# Nanobody substitutions against a DUF2147 domain-containing protein

The target is a DUF2147 domain-containing protein from Bacteroidota.

Target sequence: MKRYLILLLVVFASTATRAQNHADKIIGVWLNEEKTTKIEIFKNGSSYSGKVIWLAQLNDVNGNPRLDKNNPDPDKRNQKILGLTIITGLKYSKNKWSGGSIYGPNRGQYANCSLILKSSGELQITVTKGVFSETKIWTKI

Starting nanobody, numbered sequentially along the chain: QVQLVESGGALVQPGGSLRLSCAASGFESRYLGTRWYRQAPGKEREWVAGMDPWLASLSYEDSVKGRFTISRDDARNTVYLQMNSLKPEDTAVYYCNVHKMTEYWGQGTQVTVSS

Predicted structure:
């Protein structure tokens, strides 16, 4: 009786640890499929966020750092795209990170996003806005 | 009815220029990332350039930076690869690729640079 209870507790603890360890596997630096942007995914409280840490085109045509000039909030249009947190609100459940928001500086628009970590180690990103949907592959760096 | 068609491949001399086209039909491609790849005989397919309409606009493989320029014409639903200062090592079949819900590839267009 007590040996079975101890064994069950170890199994439950190990399962919870593995689920938590799997949820954190998206933490790190990822290169988008177009190889234009590196995003650092990090844990923010109970959710996951993503920050732009590298751009293939750092500067605009005038040699100045690219700015978030199309942001719907006029007060944010002078902020740099480099360093911008563009993914927020991802929560892990059942092998999927869901409920996220992704911001696209080039369009000045928000969309919904979700992630699946493939067995290959690639990160599948699904971006949805209205009837429009796109699925891409990001690669860990 | 989703289709990508590459065109513009030709035989050119070293130092010449070509513009490849990737025309999309059956869907609006302006909101999707577009990628150019090439495959030389006996070699693995390699990434050449990418355009992401959401995050950052353009990226190029090191050996083509400054020589190749990716652009798009929204009215024609077409992405272009302008290739200048062509070298024999640019000889390959060039493919374009988009990823809606699944990946779509064109049939490829042959570029031959012969000295």
């Amino acid at each position: 009786m007590k040996r079975y209870l101890i064994l069950l507790l170890v199994v439950f603890a190990s399962t919870a640890t593995r689920a938590q360890n799997h949820a954190d596997k998206i933490i790190g630096v990822w290169l988008n499929e177009e190889k234009t942007t590196k995003i650092e995914i990090f844990k923010n409280g109970s959710s996951y966020s993503g920050k732009v840490i590298w751009l293939a085109q750092l500067n605009d045509v005038n040699g100045n750092p690219r700015l978030d000039k199309n942001n719907p909030d006029p007060d944010k249009r002078n902020q740099k795209i480099l360093g911008l947190t563009i993914i927020t609100g991802l929560k892990y459940s059942k092998n999927k990170w869901s409920g996220g928001s992704i911001y696209g500086p080039n369009r000045g628009q928000y969309a919904n996003c979700s992630l699946i970590l493939k067995s290959s180690g690639e990160l599948q990103i699904t971006v949805t806005k209205g009837v429009f949907s796109e699925t891409k592959i990001w690669t860990k760096i | 009815q989703v289709q990508l068609v590459e065109s513009g491949g030709a035989l050119v001399q070293p130092g010449g220029s070509l513009r490849l086209s990737c025309a999309a039909s059956g869907f609006e491609s302006r909101y999707l990332g577009t990628r150019w790849y090439r495959q030389a005989p006996g070699k693995e397919r390699e990434w050449v350039a990418g355009m992401d309409p959401w995050l950052a606009s353009l990226s190029y493989e090191d050996s083509v930076k400054g020589r190749f320029t990716i652009s798009r014409d929204d009215a024609r639903n077409t992405v272009y690869l302008q290739m200048n200062s062509l070298k024999p090592e640019d000889t390959a079949v060039y493919y374009c690729n988009v990823h809606k819900m699944t990946e779509y590839w064109g049939q490829g267009t042959q570029v031959t640079v012969s000295s």

All structures and binding outcomes here are predictions from modeled complexes, not measurements.

## 1. G33R+W54E+S57K+M101Q

What would you expect G33R+W54E+S57K+M101Q to do to binding?

Prediction: Probably weaken it greatly. In the starting binder, G33 (CDR1) hydrogen-bonds through its backbone to target E134, W54 (CDR2) lies against target G104, R107, Q109 and A111, S57 (CDR2) grazes the surface, and M101 (CDR3) meets target S133. The mutant has no reliable pose, so no single substitution can be blamed.

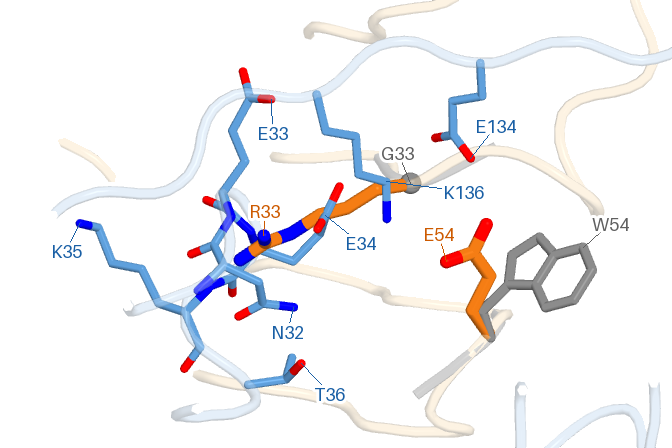
W54E and G33R, overlaid on the earlier pose near target E34 and E134, with old side chains gray, new ones orange and target residues blue. Throughout, dashed lines are the polar contacts of just the one model drawn; the discussion ignores those that don't recur across predictions.

## 2. Y31K+K100F

Does Y31K+K100F compromise binding?

Prediction: Yes, binding is compromised. In CDR1, K31 still touches target R107 and F132, but a lysine may suit that arginine poorly. In CDR3, F100 loses the backbone hydrogen bond that K100 makes with target T135. The starting design stays.

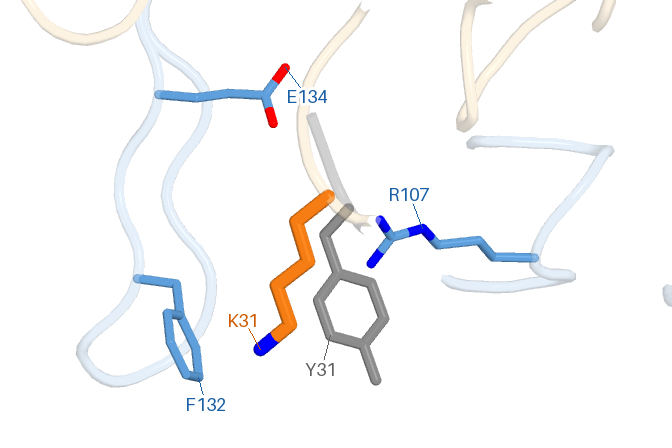
Y31K beside target R107, F132 and E134.

## 3. H99R+K100S

Could you assess whether H99R+K100S makes a better or a worse binder?

Prediction: A far better binder. In CDR3, H99 hydrogen-bonds to target E33 and T135, whereas R99 forms a salt bridge with E33 and rests on T135 and I137. S100 preserves the backbone bond to T135. The new charge pair is a plausible cause, though the substitutions are not tested apart. Both carry forward.

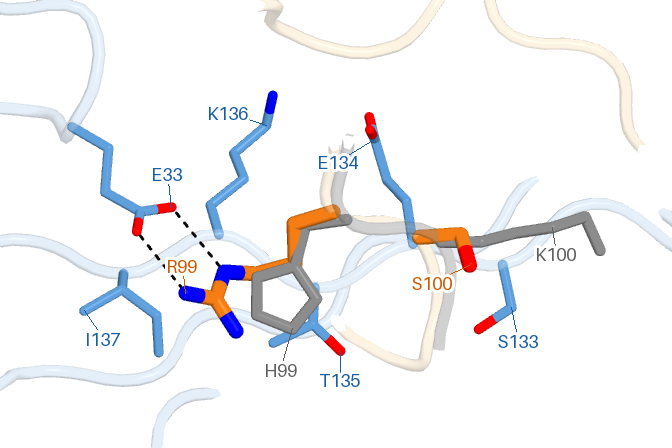
H99R+K100S with target E33, T135 and I137.

## 4. Y31F+S59T

Does Y31F+S59T lose or gain affinity relative to the best design so far?

Prediction: It loses a great deal. F31 keeps the tyrosine's contact with target R107 and adds F132. T59, just past CDR2, keeps the serine's hydrogen bond to the target K35 backbone. These local contacts do not explain the drop, although binder W54 loses its hold on target I102, E134 and K136.

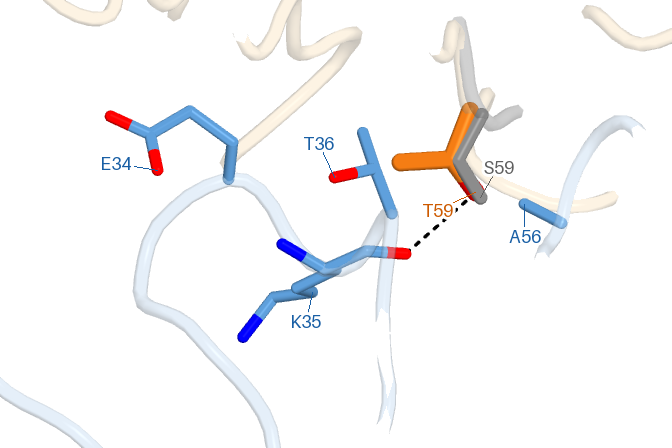
S59T near target K35 and T36.

## 5. S59R+S100H

What, if anything, should S59R+S100H do to binding strength?

Prediction: Probably reduce it sharply. R59 keeps the bond to target K35 and reaches target W54 and A56, but H100 loses the serine's backbone bond to target T135. Binder R35 also loses its salt bridge with target E33. Larger side chains may disturb the fit at either position.

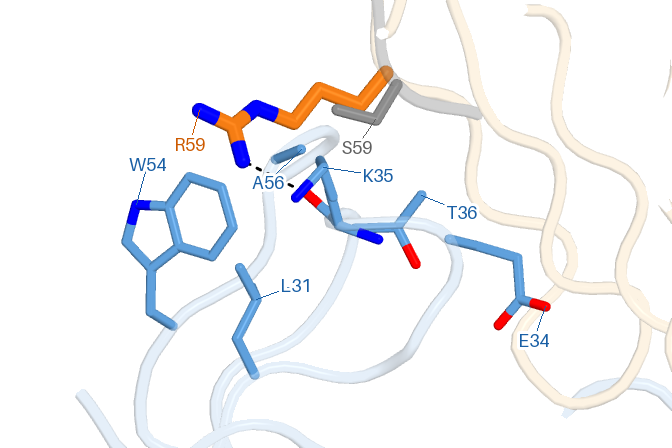
S59R among target K35, T36, W54 and A56.

## 6. S57L+L58T

Tell me if S57L+L58T compromises binding.

Prediction: It doesn't; it strengthens it. In CDR2, S57 rests only on target T36, while L57 also reaches target L55 and R66. T58 retains the leucine's backbone bond to target Q57 and adds another hydrogen bond to it. Extra nonpolar contact and a polar partner for the glutamine may both help. The pair is kept.

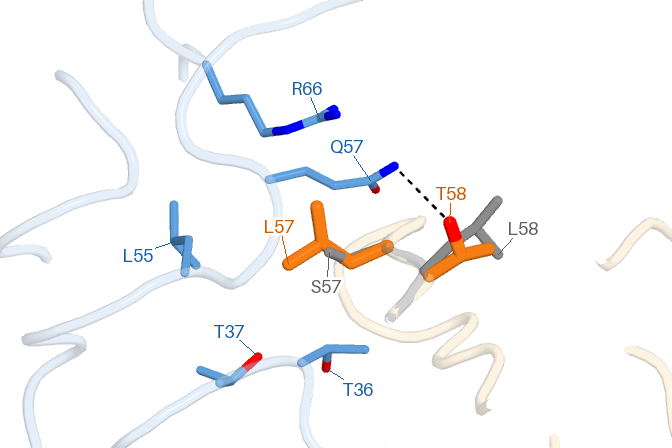
S57L+L58T with target T36, L55, Q57 and R66.

## 7. L32A+G33D

Is the binder better or worse with L32A+G33D?

Prediction: Much worse. Before the change, L32 in CDR1 lies against target F132 and E134, and G33 skims target E34. The mutant cannot be placed with confidence. Alanine offers less packing surface, and aspartate may be crowded or repelled by the nearby glutamates.

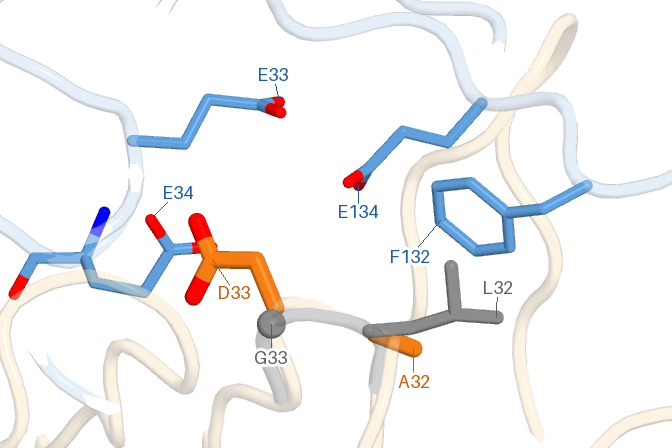
G33D and L32A, overlaid on the earlier pose near target E34, F132 and E134.

## 8. T58L+R99D

Can you tell me whether T58L+R99D loses or gains affinity?

Prediction: It loses heavily. L58 makes neither of the threonine's hydrogen bonds to target Q57. D99 gives up the salt bridge with target E33 and the packing on T135 and I137. This undoes contacts from both accepted mutants, and an acid seems a poor match for E33.

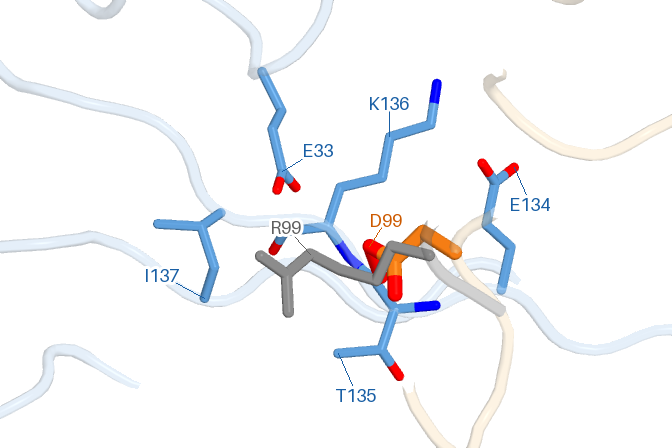
R99D near target E33, T135 and I137.

## 9. R35L+S59K

How would you expect R35L+S59K to affect binding?

Prediction: Probably weaken it severely. Binder R35, at the end of CDR1, forms salt bridges with target E33 and E34, which leucine cannot do. Lysine replaces the small S59 next to target K35, a like charge. Either could be costly, but no dependable pose emerges to show which.

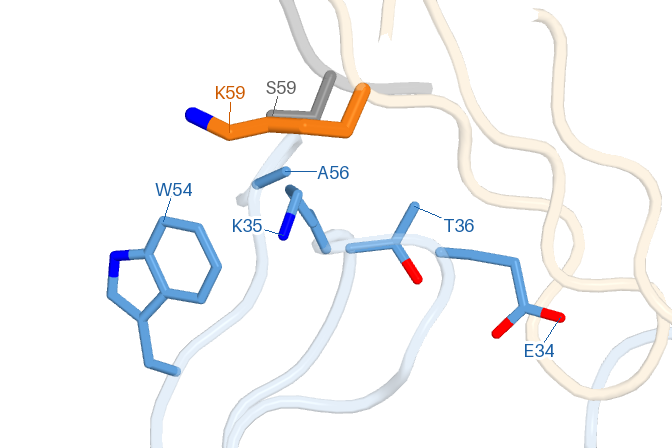
S59K near target E34, K35 and T36.

## 10. G50F+E103N

Is binding compromised by G50F+E103N?

Prediction: Yes, badly. G50 in CDR2 only brushes target E34 and T36, while F50 presses on E34. In CDR3, N103 removes a negative charge near target E33 but makes no stable contact. Binder R35 loses its salt bridge to E33, perhaps because the ring crowds this acidic loop.

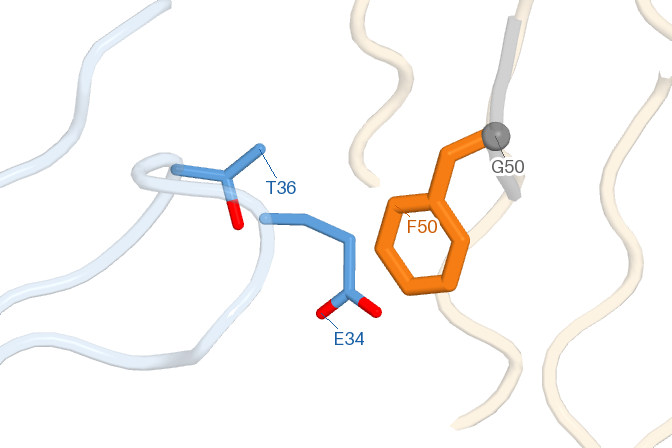
G50F near target E34 and T36, with the old binder overlaid on the new pose.

## 11. G50N+E103H

Would you judge G50N+E103H a better or a worse binder?

Prediction: A far worse binder. N50 also presses on target E34, and H103 has no lasting contact. Binder R35 stops packing on target E33 and E34, and framework W47 leaves target K35. Position 50 may have little room, though both mutants also replace E103.

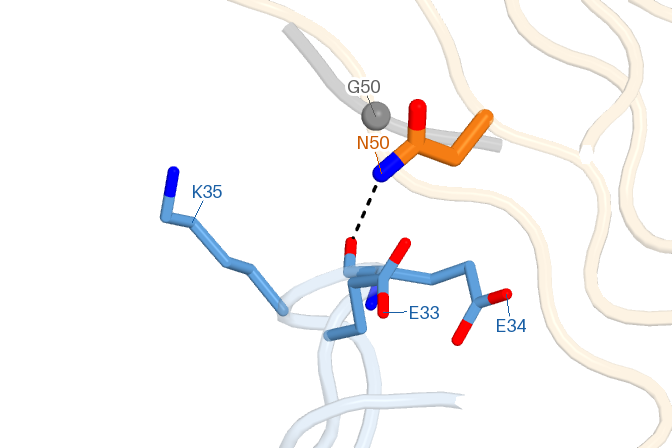
G50N beside target E33, E34 and K35.

## 12. L32I+S59T

Against the best design so far, does L32I+S59T gain or lose affinity?

Prediction: It loses substantially. I32 touches target F132 and E134 just as leucine does. T59 sits against target K35 and T36, this time without the hydrogen bond to K35. Both mutants containing S59T fare poorly, suggesting that even one extra methyl group is unwelcome, although it is never tested alone.

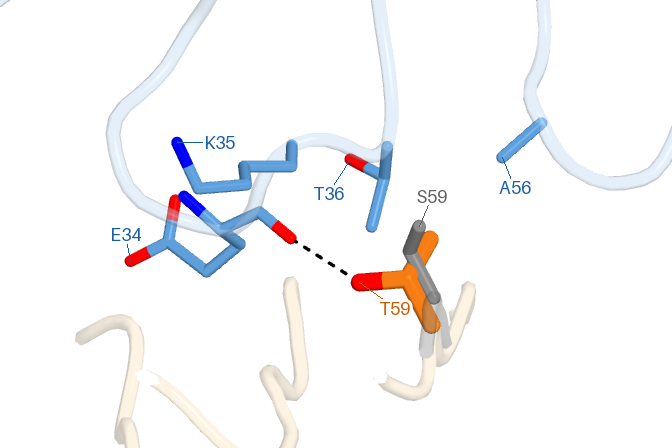
S59T near target E34, K35 and T36.

## 13. Y31S+W54L+A56G+M101S

What do you expect from Y31S+W54L+A56G+M101S?

Prediction: Probably little change in binding. S31 trades packing on target R107 for a hydrogen bond. L54 covers less than tryptophan but keeps target I102, G104 and the backbone bond to N106. G56 (CDR2) loosens contact with target N106, as S101 does with target S133. These larger side chains seem dispensable, or new hydrogen bonds compensate. The mutant is not adopted.

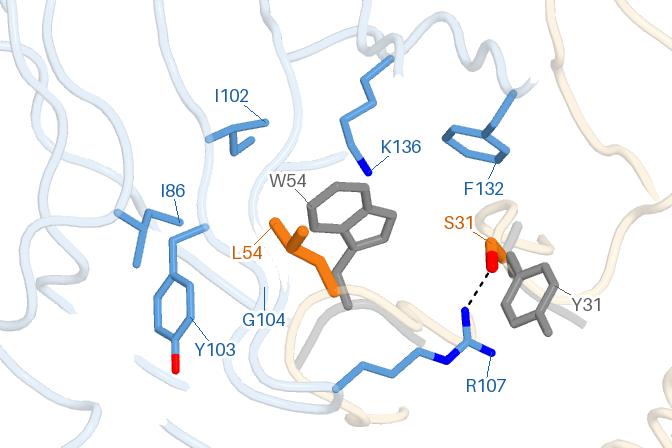
W54L and Y31S with target I102, G104, R107 and F132.

## 14. G50A+L55D

Tell me whether G50A+L55D compromises binding.

Prediction: Yes, severely. Alanine adds bulk where G50 skims target E34, and aspartate puts a charge where binder L55 (CDR2) rests on target T37 and P105. With no trustworthy pose, crowding and lost nonpolar contact are only possible explanations.

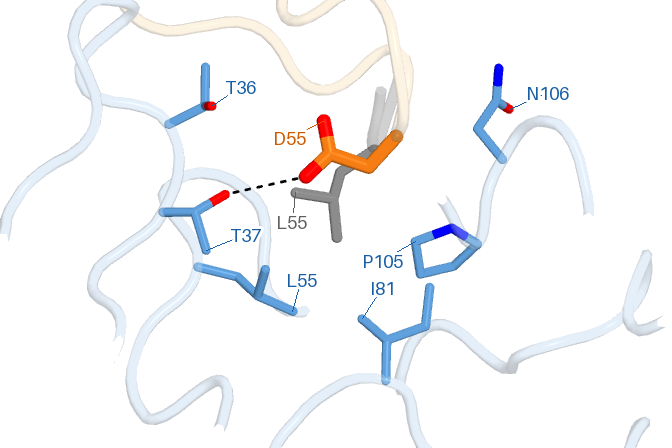
L55D near target T37, I81 and P105.

## 15. P53A+W54L+L55F+A56G

Could you assess whether P53A+W54L+L55F+A56G gives a better or a worse binder?

Prediction: A better binder. In CDR2, A53 and L54 keep their backbone bonds to target N106, while G56 hardly meets it. F55 retains the leucine's contacts with target T37 and P105 and adds V52, I81 and I86. Since W54L+A56G also appears in the neutral mutant 13, fuller packing by F55 is the likeliest cause, though it is not isolated. All four carry forward.

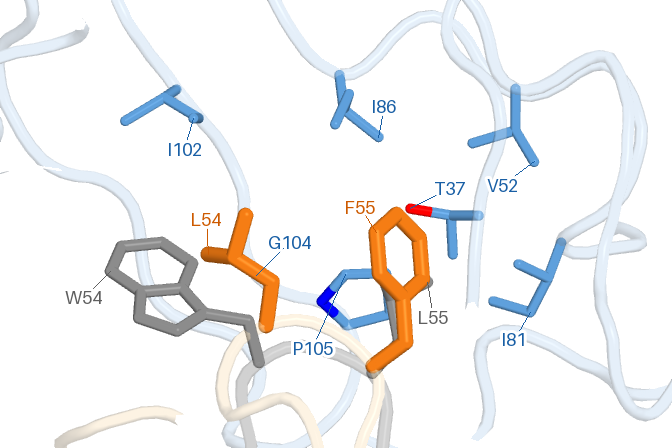
W54L and L55F against target T37, V52, I81, I86, I102 and P105.

## 16. R35Y+A53M+F55P+S100A

Does the R35Y+A53M+F55P+S100A mutant lose or gain affinity?

Prediction: It loses a great deal, and its pose is uncertain. Tyrosine cannot supply the salt bridges of binder R35, and proline removes the ring that fills the target's hydrophobic patch. A53 and S100, whose backbones bond to target N106 and T135, change too, so the causes cannot be separated.

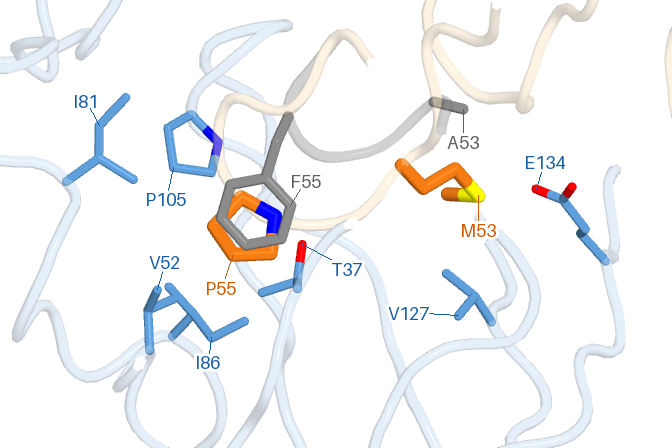
F55P and A53M near target V52, I81, I86 and P105.

## What this target wants from a binder

Mutant 15 is the best design overall, with a confidently modeled interface and far better predicted binding than the start. It carries P53A+W54L+L55F+A56G+S57L+L58T+H99R+K100S.

Final sequence: QVQLVESGGALVQPGGSLRLSCAASGFESRYLGTRWYRQAPGKEREWVAGMDALFGLTSYEDSVKGRFTISRDDARNTVYLQMNSLKPEDTAVYYCNVRSMTEYWGQGTQVTVSS

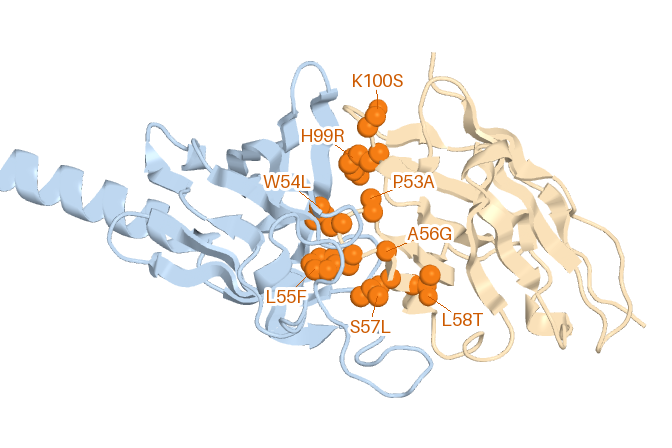
The final complex, with the target pale blue, the binder pale orange and side chains that differ from the start as orange spheres.

The predictions favor arginines at binder positions 35 and 99, facing the target's acidic E33 and E34. They also favor a nonpolar CDR2 surface: binder F55 in the patch formed by target T37, V52, I81, I86 and P105, binder L54 on target I102, and binder L57 on target L55. Small polar residues complete the interface, with binder T58, S59 and S100 hydrogen-bonding to target Q57, K35 and T135, respectively.

The predictions disfavor enlarging binder G33, G50 or S59, removing either arginine, placing bulky rings at position 100, and putting aspartate or proline at 55. Every mutant combines substitutions, so these preferences for individual positions remain inferences.